Student: How does a binder cover a greasy patch while satisfying the exposed backbone and charged side chains around its rim? My target is a nucleotidyltransferase, and my binder is a helical minibinder.

Target: MRETLKVINELKDKGLIIDYAIGGGIAALFYIEPFLTYDLDVFIISVERADEKNLILLSPMFNHLKSKGYSRKGEHIVIGGVPVQFIPADELEKEAVGNAKVIEYEGIKAKVITPEYLIAILLRAGRKKDIEKIEKLLEQTDVDRKKLEEILNKFGLKEKFKSLKEL

Starting binder: RFTREERREYRRQFAKTYLQLLAEAIQAFRELPDFEDEEDRREYVESLENALEQLSRFIVEVWLQLQ

A model of the two together, with the target as the first chain:
């Protein structure tokens, strides 16, 4: 895991990405009862191309990783023995990255998405397994309900959140 | 913040539960018919075990910081 985090942090240090945070199943496992997950989801804020489309520049990041000996395997790149999925952040996920908690592991700093943003991201995805994680997050960790309401309202998710409680 | 004993107990419970789930997942992968070579299957399963062990250690250590 130390090598994995060092490589991810090097992407930021070299300006190949602007910022990142750990999300998905691994981030949820900091807050709720254990469940099986095996990949590392990394939301990234990429350098944008200056053209008429919102193109995200990922080729320099992938070329750097390839030059370090890390190759793609489907949707993942194995880094230090860990399958990593790099996910370009949309507007909600960019905010999640900007508000992520900084942690330290074996002398290496990393960022982890907070419960409030995890709930919003899971709610937008809306799969049955995602809804189950939302319920566990609300039950098993101290969610800032004021902050959650602000996020849900900002990203148009308030009605979707209410419909969960009606079921 | 958790006490030293509470953090040690959390790591035990997490490791026990995660290892049970890991064993079930690995057994399912070992039974997959898509592998033509037993050595390829063994390498894949060992890779999965290593990844899950690294992730579980990371989660336990970081979880203690977030509490």
């Amino acid at each position: 895991m130390r090598e994995t985090l060092k490589v991810i942090n090097e992407l930021k240090d070299k300006g190949l990405i602007i910022d990142y945070a750990i999300g998905g199943g691994i981030a949820a496992l900091f807050y709720i009862e254990p469940f099986l997950t095996y990949d590392l989801d990394v939301f990234i804020i990429s350098v944008e191309r200056a053209d008429e489309k919102n193109l995200i520049l990922l080729s320099p990041m992938f070329n750097h990783l390839k030059s370090k000996g890390y190759s793609r395997k489907g949707e993942h790149i194995v880094i230090g023995g860990v399958p990593v999925q790099f996910i370009p952040a949309d507007e909600l996920e960019k905010e999640a990255v900007g508000n992520a908690k900084v942690i330290e592991y074996e002398g290496i700093k990393a960022k982890v998405i907070t419960p409030e943003y995890l709930i919003a991201i899971l709610l937008r995805a809306g799969r049955k397994k995602d809804i189950e994680k939302i319920e566990k997050l609300l039950e098993q960790t101290d969610v800032d309900r004021k902050k959650l309401e602000e996020i849900l309202n900002k990203f148009g998710l308030k009605e979707k959140f209410k419909s969960l409680k009606e079921l | 913040r958790f006490t030293r004993e509470e953090r040690r107990e959390y790591r035990r419970q997490f490791a026990k539960t995660y290892l049970q789930l890991l064993a079930e997942a690995i057994q399912a992968f070992r039974e997959l018919p898509d592998f033509e070579d037993e050595e390829d299957r063994r390498e894949y399963v060992e890779s999965l075990e290593n990844a899950l062990e690294q992730l579980s250690r990371f989660i336990v250590e970081v979880w203690l910081q977030l509490q």

Tutor: We can compare each mutant with the incumbent, the best design so far. All structures and outcomes here are computed, not measured in an assay.

Student: Binder Phe14, in helix 1, rests on target Pro34, while Arg57, in helix 2, grazes target Tyr105. Would F14L/R57M tighten or loosen the grip?

Tutor: Loosen it, by prediction. No reliable pose emerges. Losing the ring against proline may matter, but either replacement could be responsible.

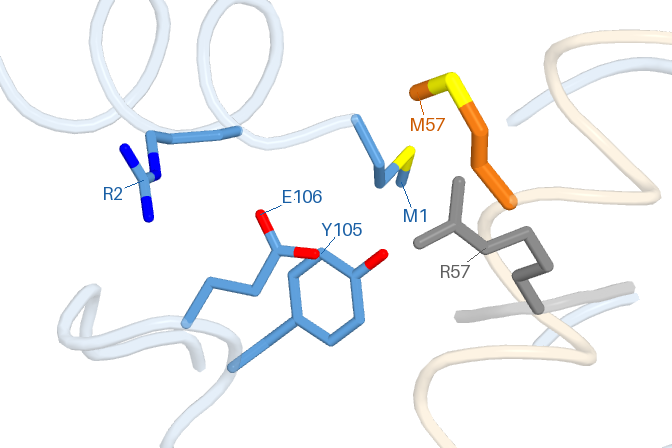
R57M overlaid on the earlier pose near target Met1, Arg2, Tyr105 and Glu106, with the old side chain gray, the new orange and the target blue. Each close-up shows one of several predicted models, with close polar atoms joined by dashes; the text follows the consensus of the predictions, so the two can differ.

Student: Binder Leu66 contacts target Phe30, Tyr31, Lys101 and Ile103. What happens with L66V?

Tutor: Predicted binding decreases, and the placement is uncertain. Valine is shorter and less comfortable in a helix, which may explain it.

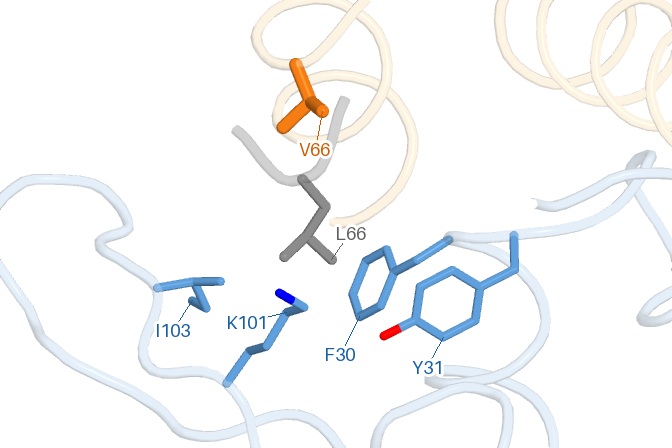
L66V overlaid on the earlier pose, by target Phe30, Tyr31, Lys101 and Ile103.

Student: Binder Ala51 brushes target Tyr38, Gly81 and Pro83. Is A51K a gain or a loss?

Tutor: A predicted loss, with no settled pose. A long, charged lysine probably fits this space poorly.

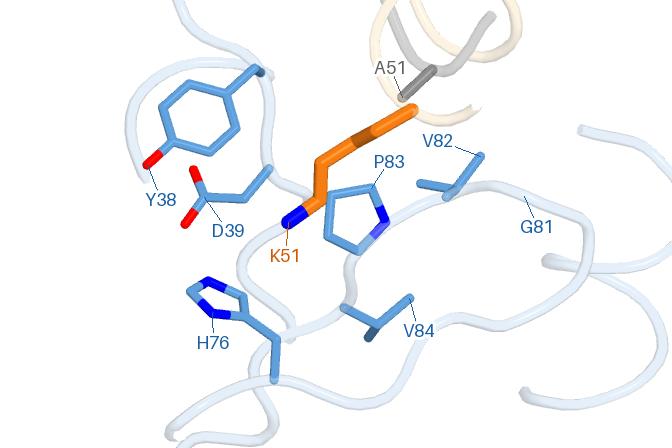
A51K overlaid on the earlier pose, near target Tyr38, Gly81 and Pro83.

Student: Binder Gln65 lies against target Glu104 and hydrogen-bonds to its backbone. Would Q65E tighten or loosen the hold?

Tutor: Loosen it, in the model. The pose is unresolved, but glutamate lacks the amide's hydrogen-bond donor and may repel that acidic neighbor.

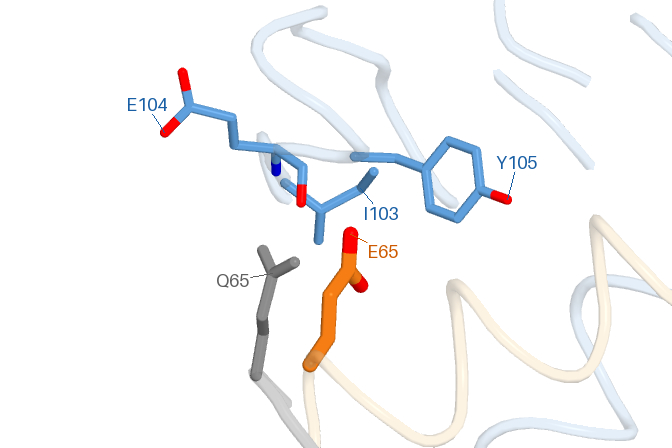
Q65E overlaid on the earlier pose, beside target Ile103, Glu104 and Tyr105.

Student: Binder Tyr10 skims target Leu29, and Phe58 nestles among target Met1, Leu5, Ile22, Ile26, Phe30, Ile103 and Tyr105. What does Y10I/F58M do?

Tutor: Computed binding decreases, leaving no dependable pose. Methionine may fill that pocket less well than a ring, though the replacements aren't separated.

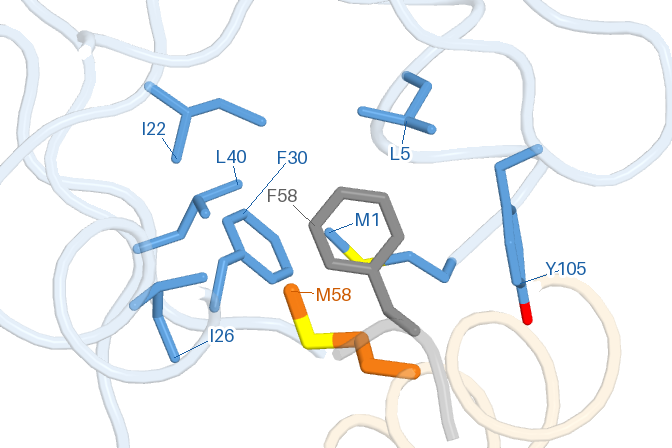
F58M overlaid on the earlier pose, among target Leu5, Ile22, Ile26 and Phe30.

Student: Binder Leu21 meets target Phe35 and Leu36. Binder Gln54 touches target Val82 and hydrogen-bonds to the backbones of target Met1 and Gly80. Is L21Q/Q54E a gain or a loss?

Tutor: A modelled loss, without a clear pose. Making an oily contact polar could contribute.

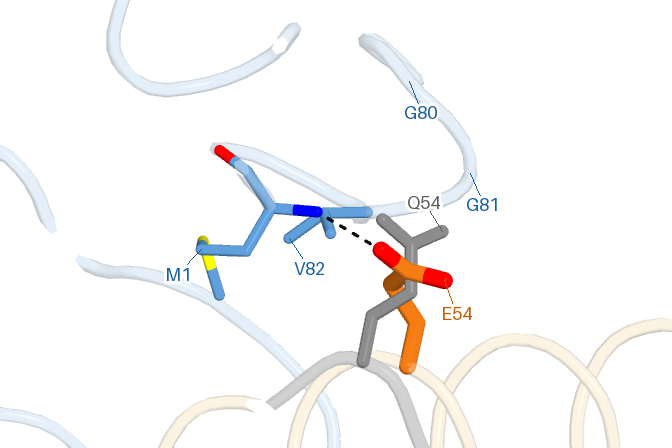
Q54E beside target Met1, Gly80, Gly81 and Val82.

Student: Binder Phe58 fills its pocket, and Glu61 leans on target Tyr105. Would F58S/E61K tighten or loosen the grip?

Tutor: It is expected to loosen. No pose is trustworthy, but serine probably leaves the pocket empty. The charge reversal's share is unknown.

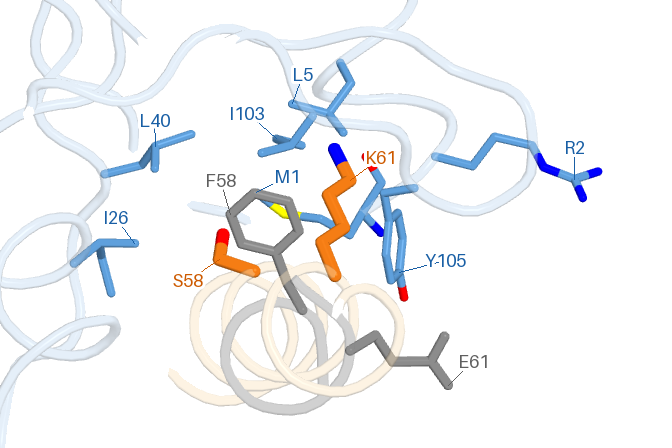
F58S/E61K overlaid on the earlier pose, near target Arg2, Leu5, Ile26 and Tyr105.

Student: Binder Ile59 sits against target Ile26, Leu29 and Phe30. What happens with I59L?

Tutor: Predicted binding increases, making this the incumbent. Leucine keeps those partners and may suit the helix better. Binder Gln65 now reaches target Ile103, Leu66 reaches target Val112, and Gln67 bonds to target Phe30's backbone, although Leu55 leaves target Met1.

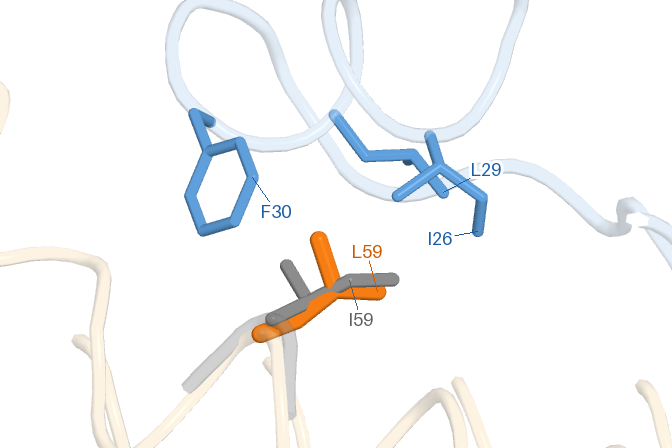
I59L against target Ile26, Leu29 and Phe30.

Student: Binder Phe58 and Leu66 both touch target Phe30 and Ile103, among others. Is F58Y/L66Y a gain or a loss?

Tutor: A large predicted loss, with no convincing pose. Burying a hydroxyl at 58 or crowding at 66 could each be costly.

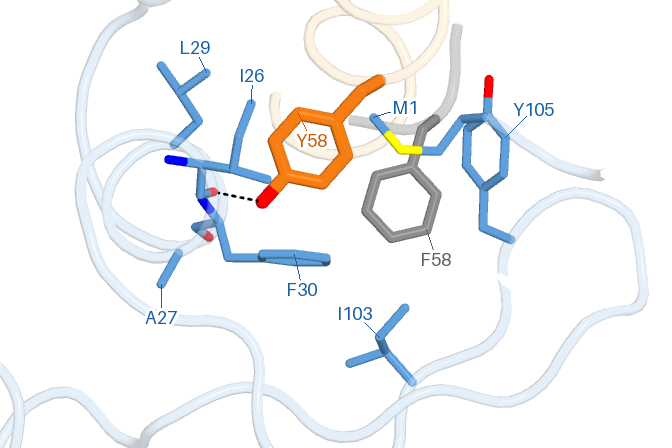
F58Y among target Met1, Ile26, Phe30, Ile103 and Tyr105.

Student: Binder Tyr10 now lacks a lasting contact, while Phe14 rests on target Pro34. Would Y10R/F14W tighten or loosen the hold?

Tutor: Tighten it, by prediction, and both carry forward. Binder Trp14 covers target Leu29 and Pro34 and hydrogen-bonds to the backbones of Leu29 and Ile32. Binder Arg10 grazes target Gln140 and Tyr18 gains target Leu29, while Trp63 loses its bond to target Phe30. Tryptophan's broad ring and NH plausibly suit this rim, but neither replacement is isolated.

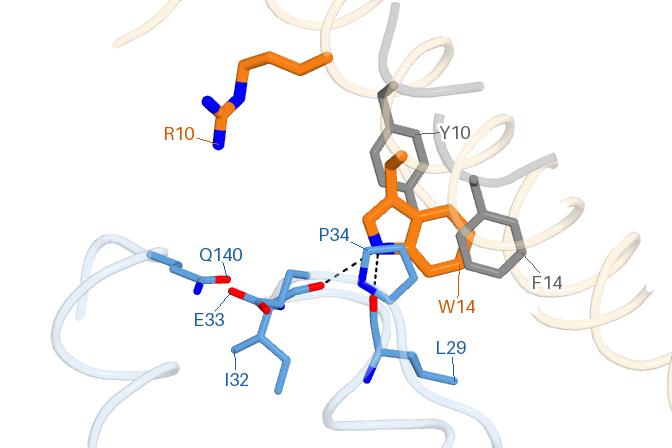
Y10R/F14W near target Leu29, Ile32, Pro34 and Gln140.

Student: Binder Gln54 still bonds to target Met1 and Gly80. What happens with Q54E alone?

Tutor: Modelled binding decreases sharply. Glu54 keeps target Met1 and Val82 but loses the Gly80 bond. Binder Trp14 loses its backbone bonds, while Phe2 and Arg10 gain contacts around target Gln140. In this sequence, the cost may come partly from helix 1 shifting.

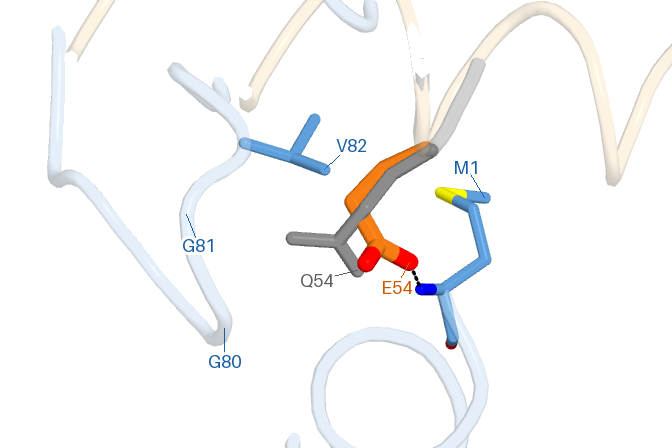
Q54E with target Met1, Gly80, Gly81 and Val82.

Student: Binder Tyr18 touches target Leu29 and Pro34, and Leu21 spans target Pro34, Phe35 and Leu36. Is Y18L/L21Q a gain or a loss?

Tutor: A large computed loss. The placement is unreliable, perhaps because both replacements reduce the nonpolar cover over that loop.

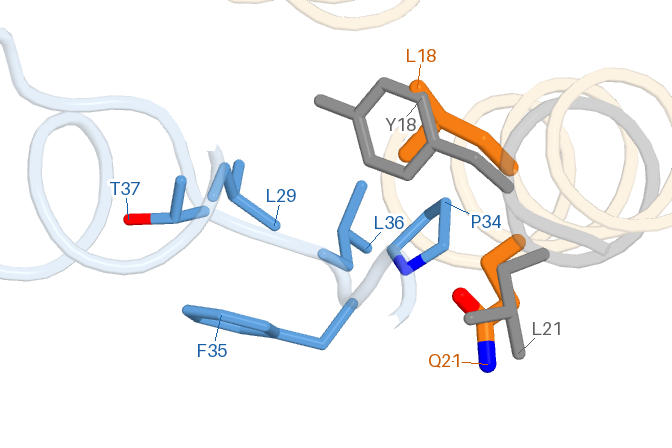
Y18L/L21Q by target Leu29, Pro34, Phe35 and Leu36.

Student: Would Y18L alone, changing the ring on target Leu29 and Pro34, tighten or loosen the grip?

Tutor: Loosen it greatly, in the model, again without a firm pose. Leucine apparently cannot match tyrosine's reach or flat face.

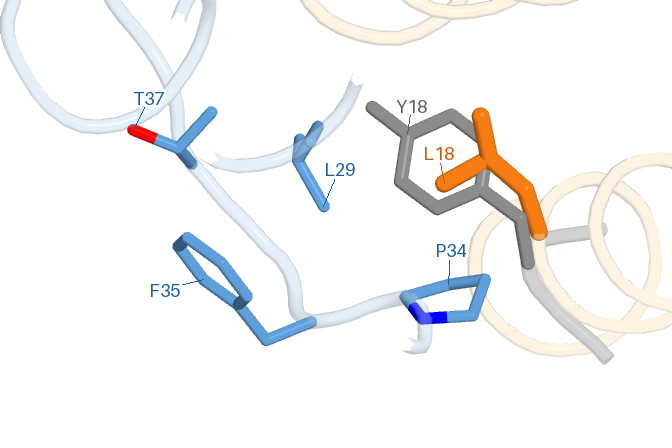
Y18L near target Leu29, Pro34, Phe35 and Thr37.

Student: Binder Leu55 contacts target Ile26 and Val82, beside Gln54's bonds to the target backbone. What does Q54E/L55N do?

Tutor: Predicted binding drops steeply, and no pose stands out. Asparagine probably suits those oily partners badly, but Q54E alone already hurts this incumbent.

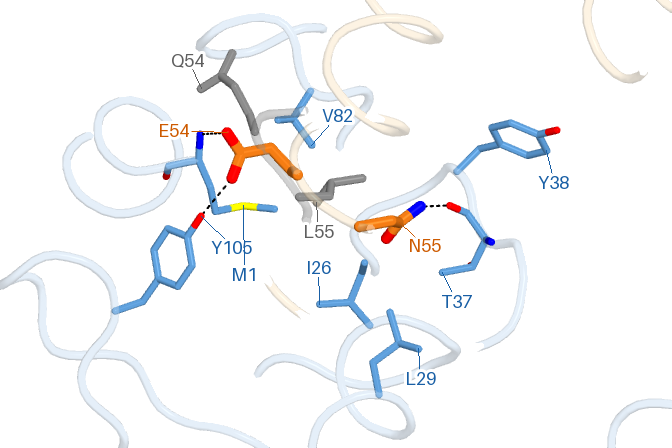
Q54E/L55N among target Met1, Ile26, Tyr38 and Val82.

Student: Binder Arg11 has no consistent target partner, whereas Gln54 has target Met1, Gly80 and Val82. Is R11F/Q54E a gain or a loss?

Tutor: A predicted gain, and both join the incumbent. Phe11 finds no steady partner either, and Glu54 again lacks the bond to target Gly80. Binder Arg10 and Trp63 bond to the backbones of target Gln140 and Leu29 respectively, and Leu55 meets target Asp39, while binder Tyr18, Ala25 and Leu48 lose some packing. Since Q54E alone fares badly, R11F seems to make the difference, though its contacts don't explain how.

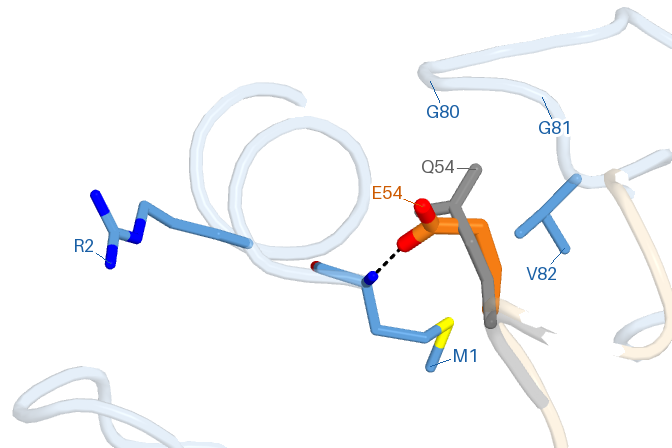
Q54E near target Met1, Arg2, Gly80 and Val82.

Student: Binder Ser47 just brushes target Gly81. Would S47E tighten or loosen the hold?

Tutor: Neither, likely: predicted binding is about level, so the incumbent stays. Glu47 forms a salt bridge with target Lys73, and binder Leu48 regains target Tyr38. Competition from water may leave that bridge worth little.

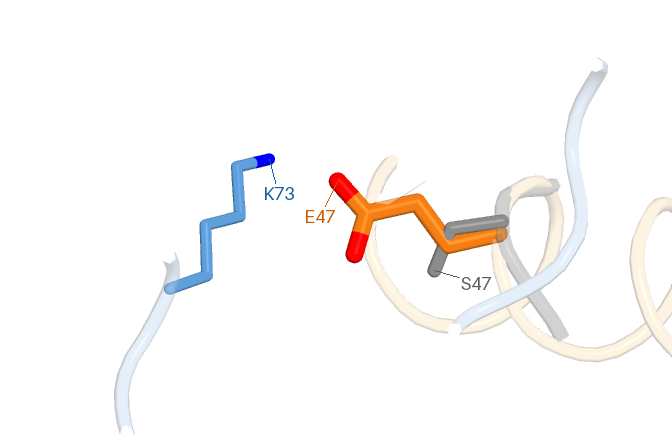
S47E beside target Lys73.

Student: Binder Leu55 now touches target Ile26, Tyr38, Asp39 and Val82. What happens with L55M?

Tutor: Computed binding falls sharply, with no secure pose. Methionine is oily too, so leucine's branched shape probably matters.

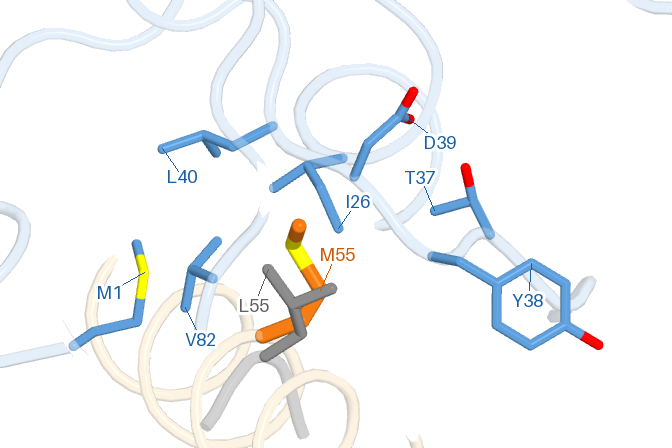
L55M overlaid on the earlier pose, among target Ile26, Tyr38, Asp39 and Val82.

Student: In this incumbent, Tyr18 rests on target Pro34, and Leu21 on target Pro34, Phe35 and Leu36. Is Y18L/L21Q a gain or a loss here?

Tutor: A large predicted loss. Both new residues merely skim target Leu36. Binder Trp14 loses packing against target Leu29, Trp63 its bond there, and Phe58 its contact with target Leu5. Releasing the loop seems to unsettle both helices.

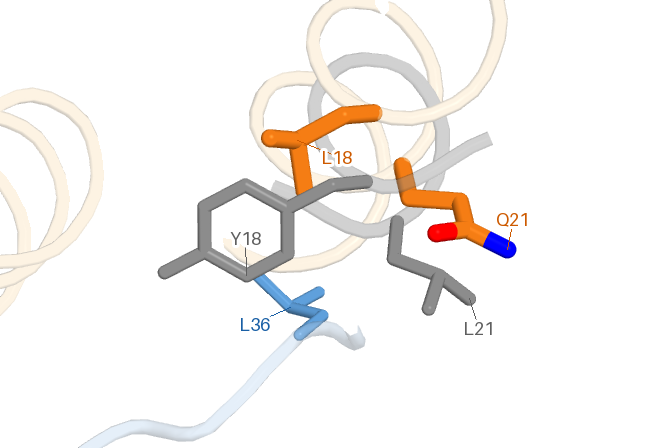
Y18L/L21Q near target Leu36, with the old binder overlaid on the new pose.

Student: Binder Leu21 covers that loop, and Glu61 touches target Tyr105, near the like-charged target Glu106. Would L21Q/E61K tighten or loosen the grip?

Tutor: Loosen it greatly, by prediction, leaving the pose uncertain. Any relief of repulsion seems outweighed. Every mutant containing L21Q fares worse, although it never appears alone.

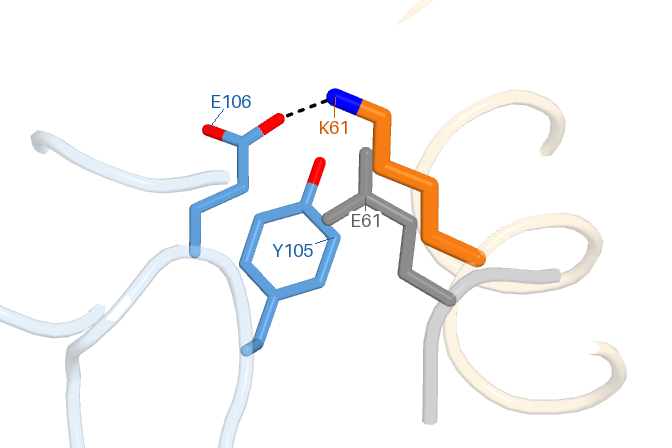
E61K beside target Tyr105 and Glu106.

Student: Which design is best overall?

Tutor: The one carrying Y10R/R11F/F14W/Q54E/I59L. It has a confidently modelled interface and is predicted to bind far better than the start.

Final binder: RFTREERRERFRQWAKTYLQLLAEAIQAFRELPDFEDEEDRREYVESLENALEELSRFLVEVWLQLQ

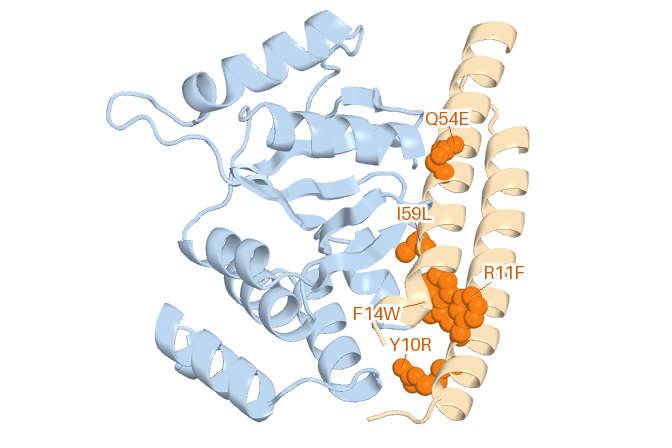
The final complex, with the target pale blue, the binder pale orange and the changed side chains as orange spheres.

Student: What does this target want from a binder?

Tutor: The predictions favor a closely fitted hydrophobic face on helix 2: phenylalanine at 58 in the pocket, leucines at 55, 59 and 66, and Val62 and Trp63 over target Phe30. On helix 1, they favor tryptophan at 14, tyrosine at 18 and leucine at 21 along the target's Pro34 to Leu36 loop. At the rim, donors such as binder Trp14 and Gln65 satisfy exposed target backbone.

They argue against reshaping or adding polarity to the hydrophobic anchors, and against lysine at 51 or glutamate at 65. Glutamate at 54 is favored only alongside Phe11, and an added salt bridge at 47 brings no clear predicted benefit.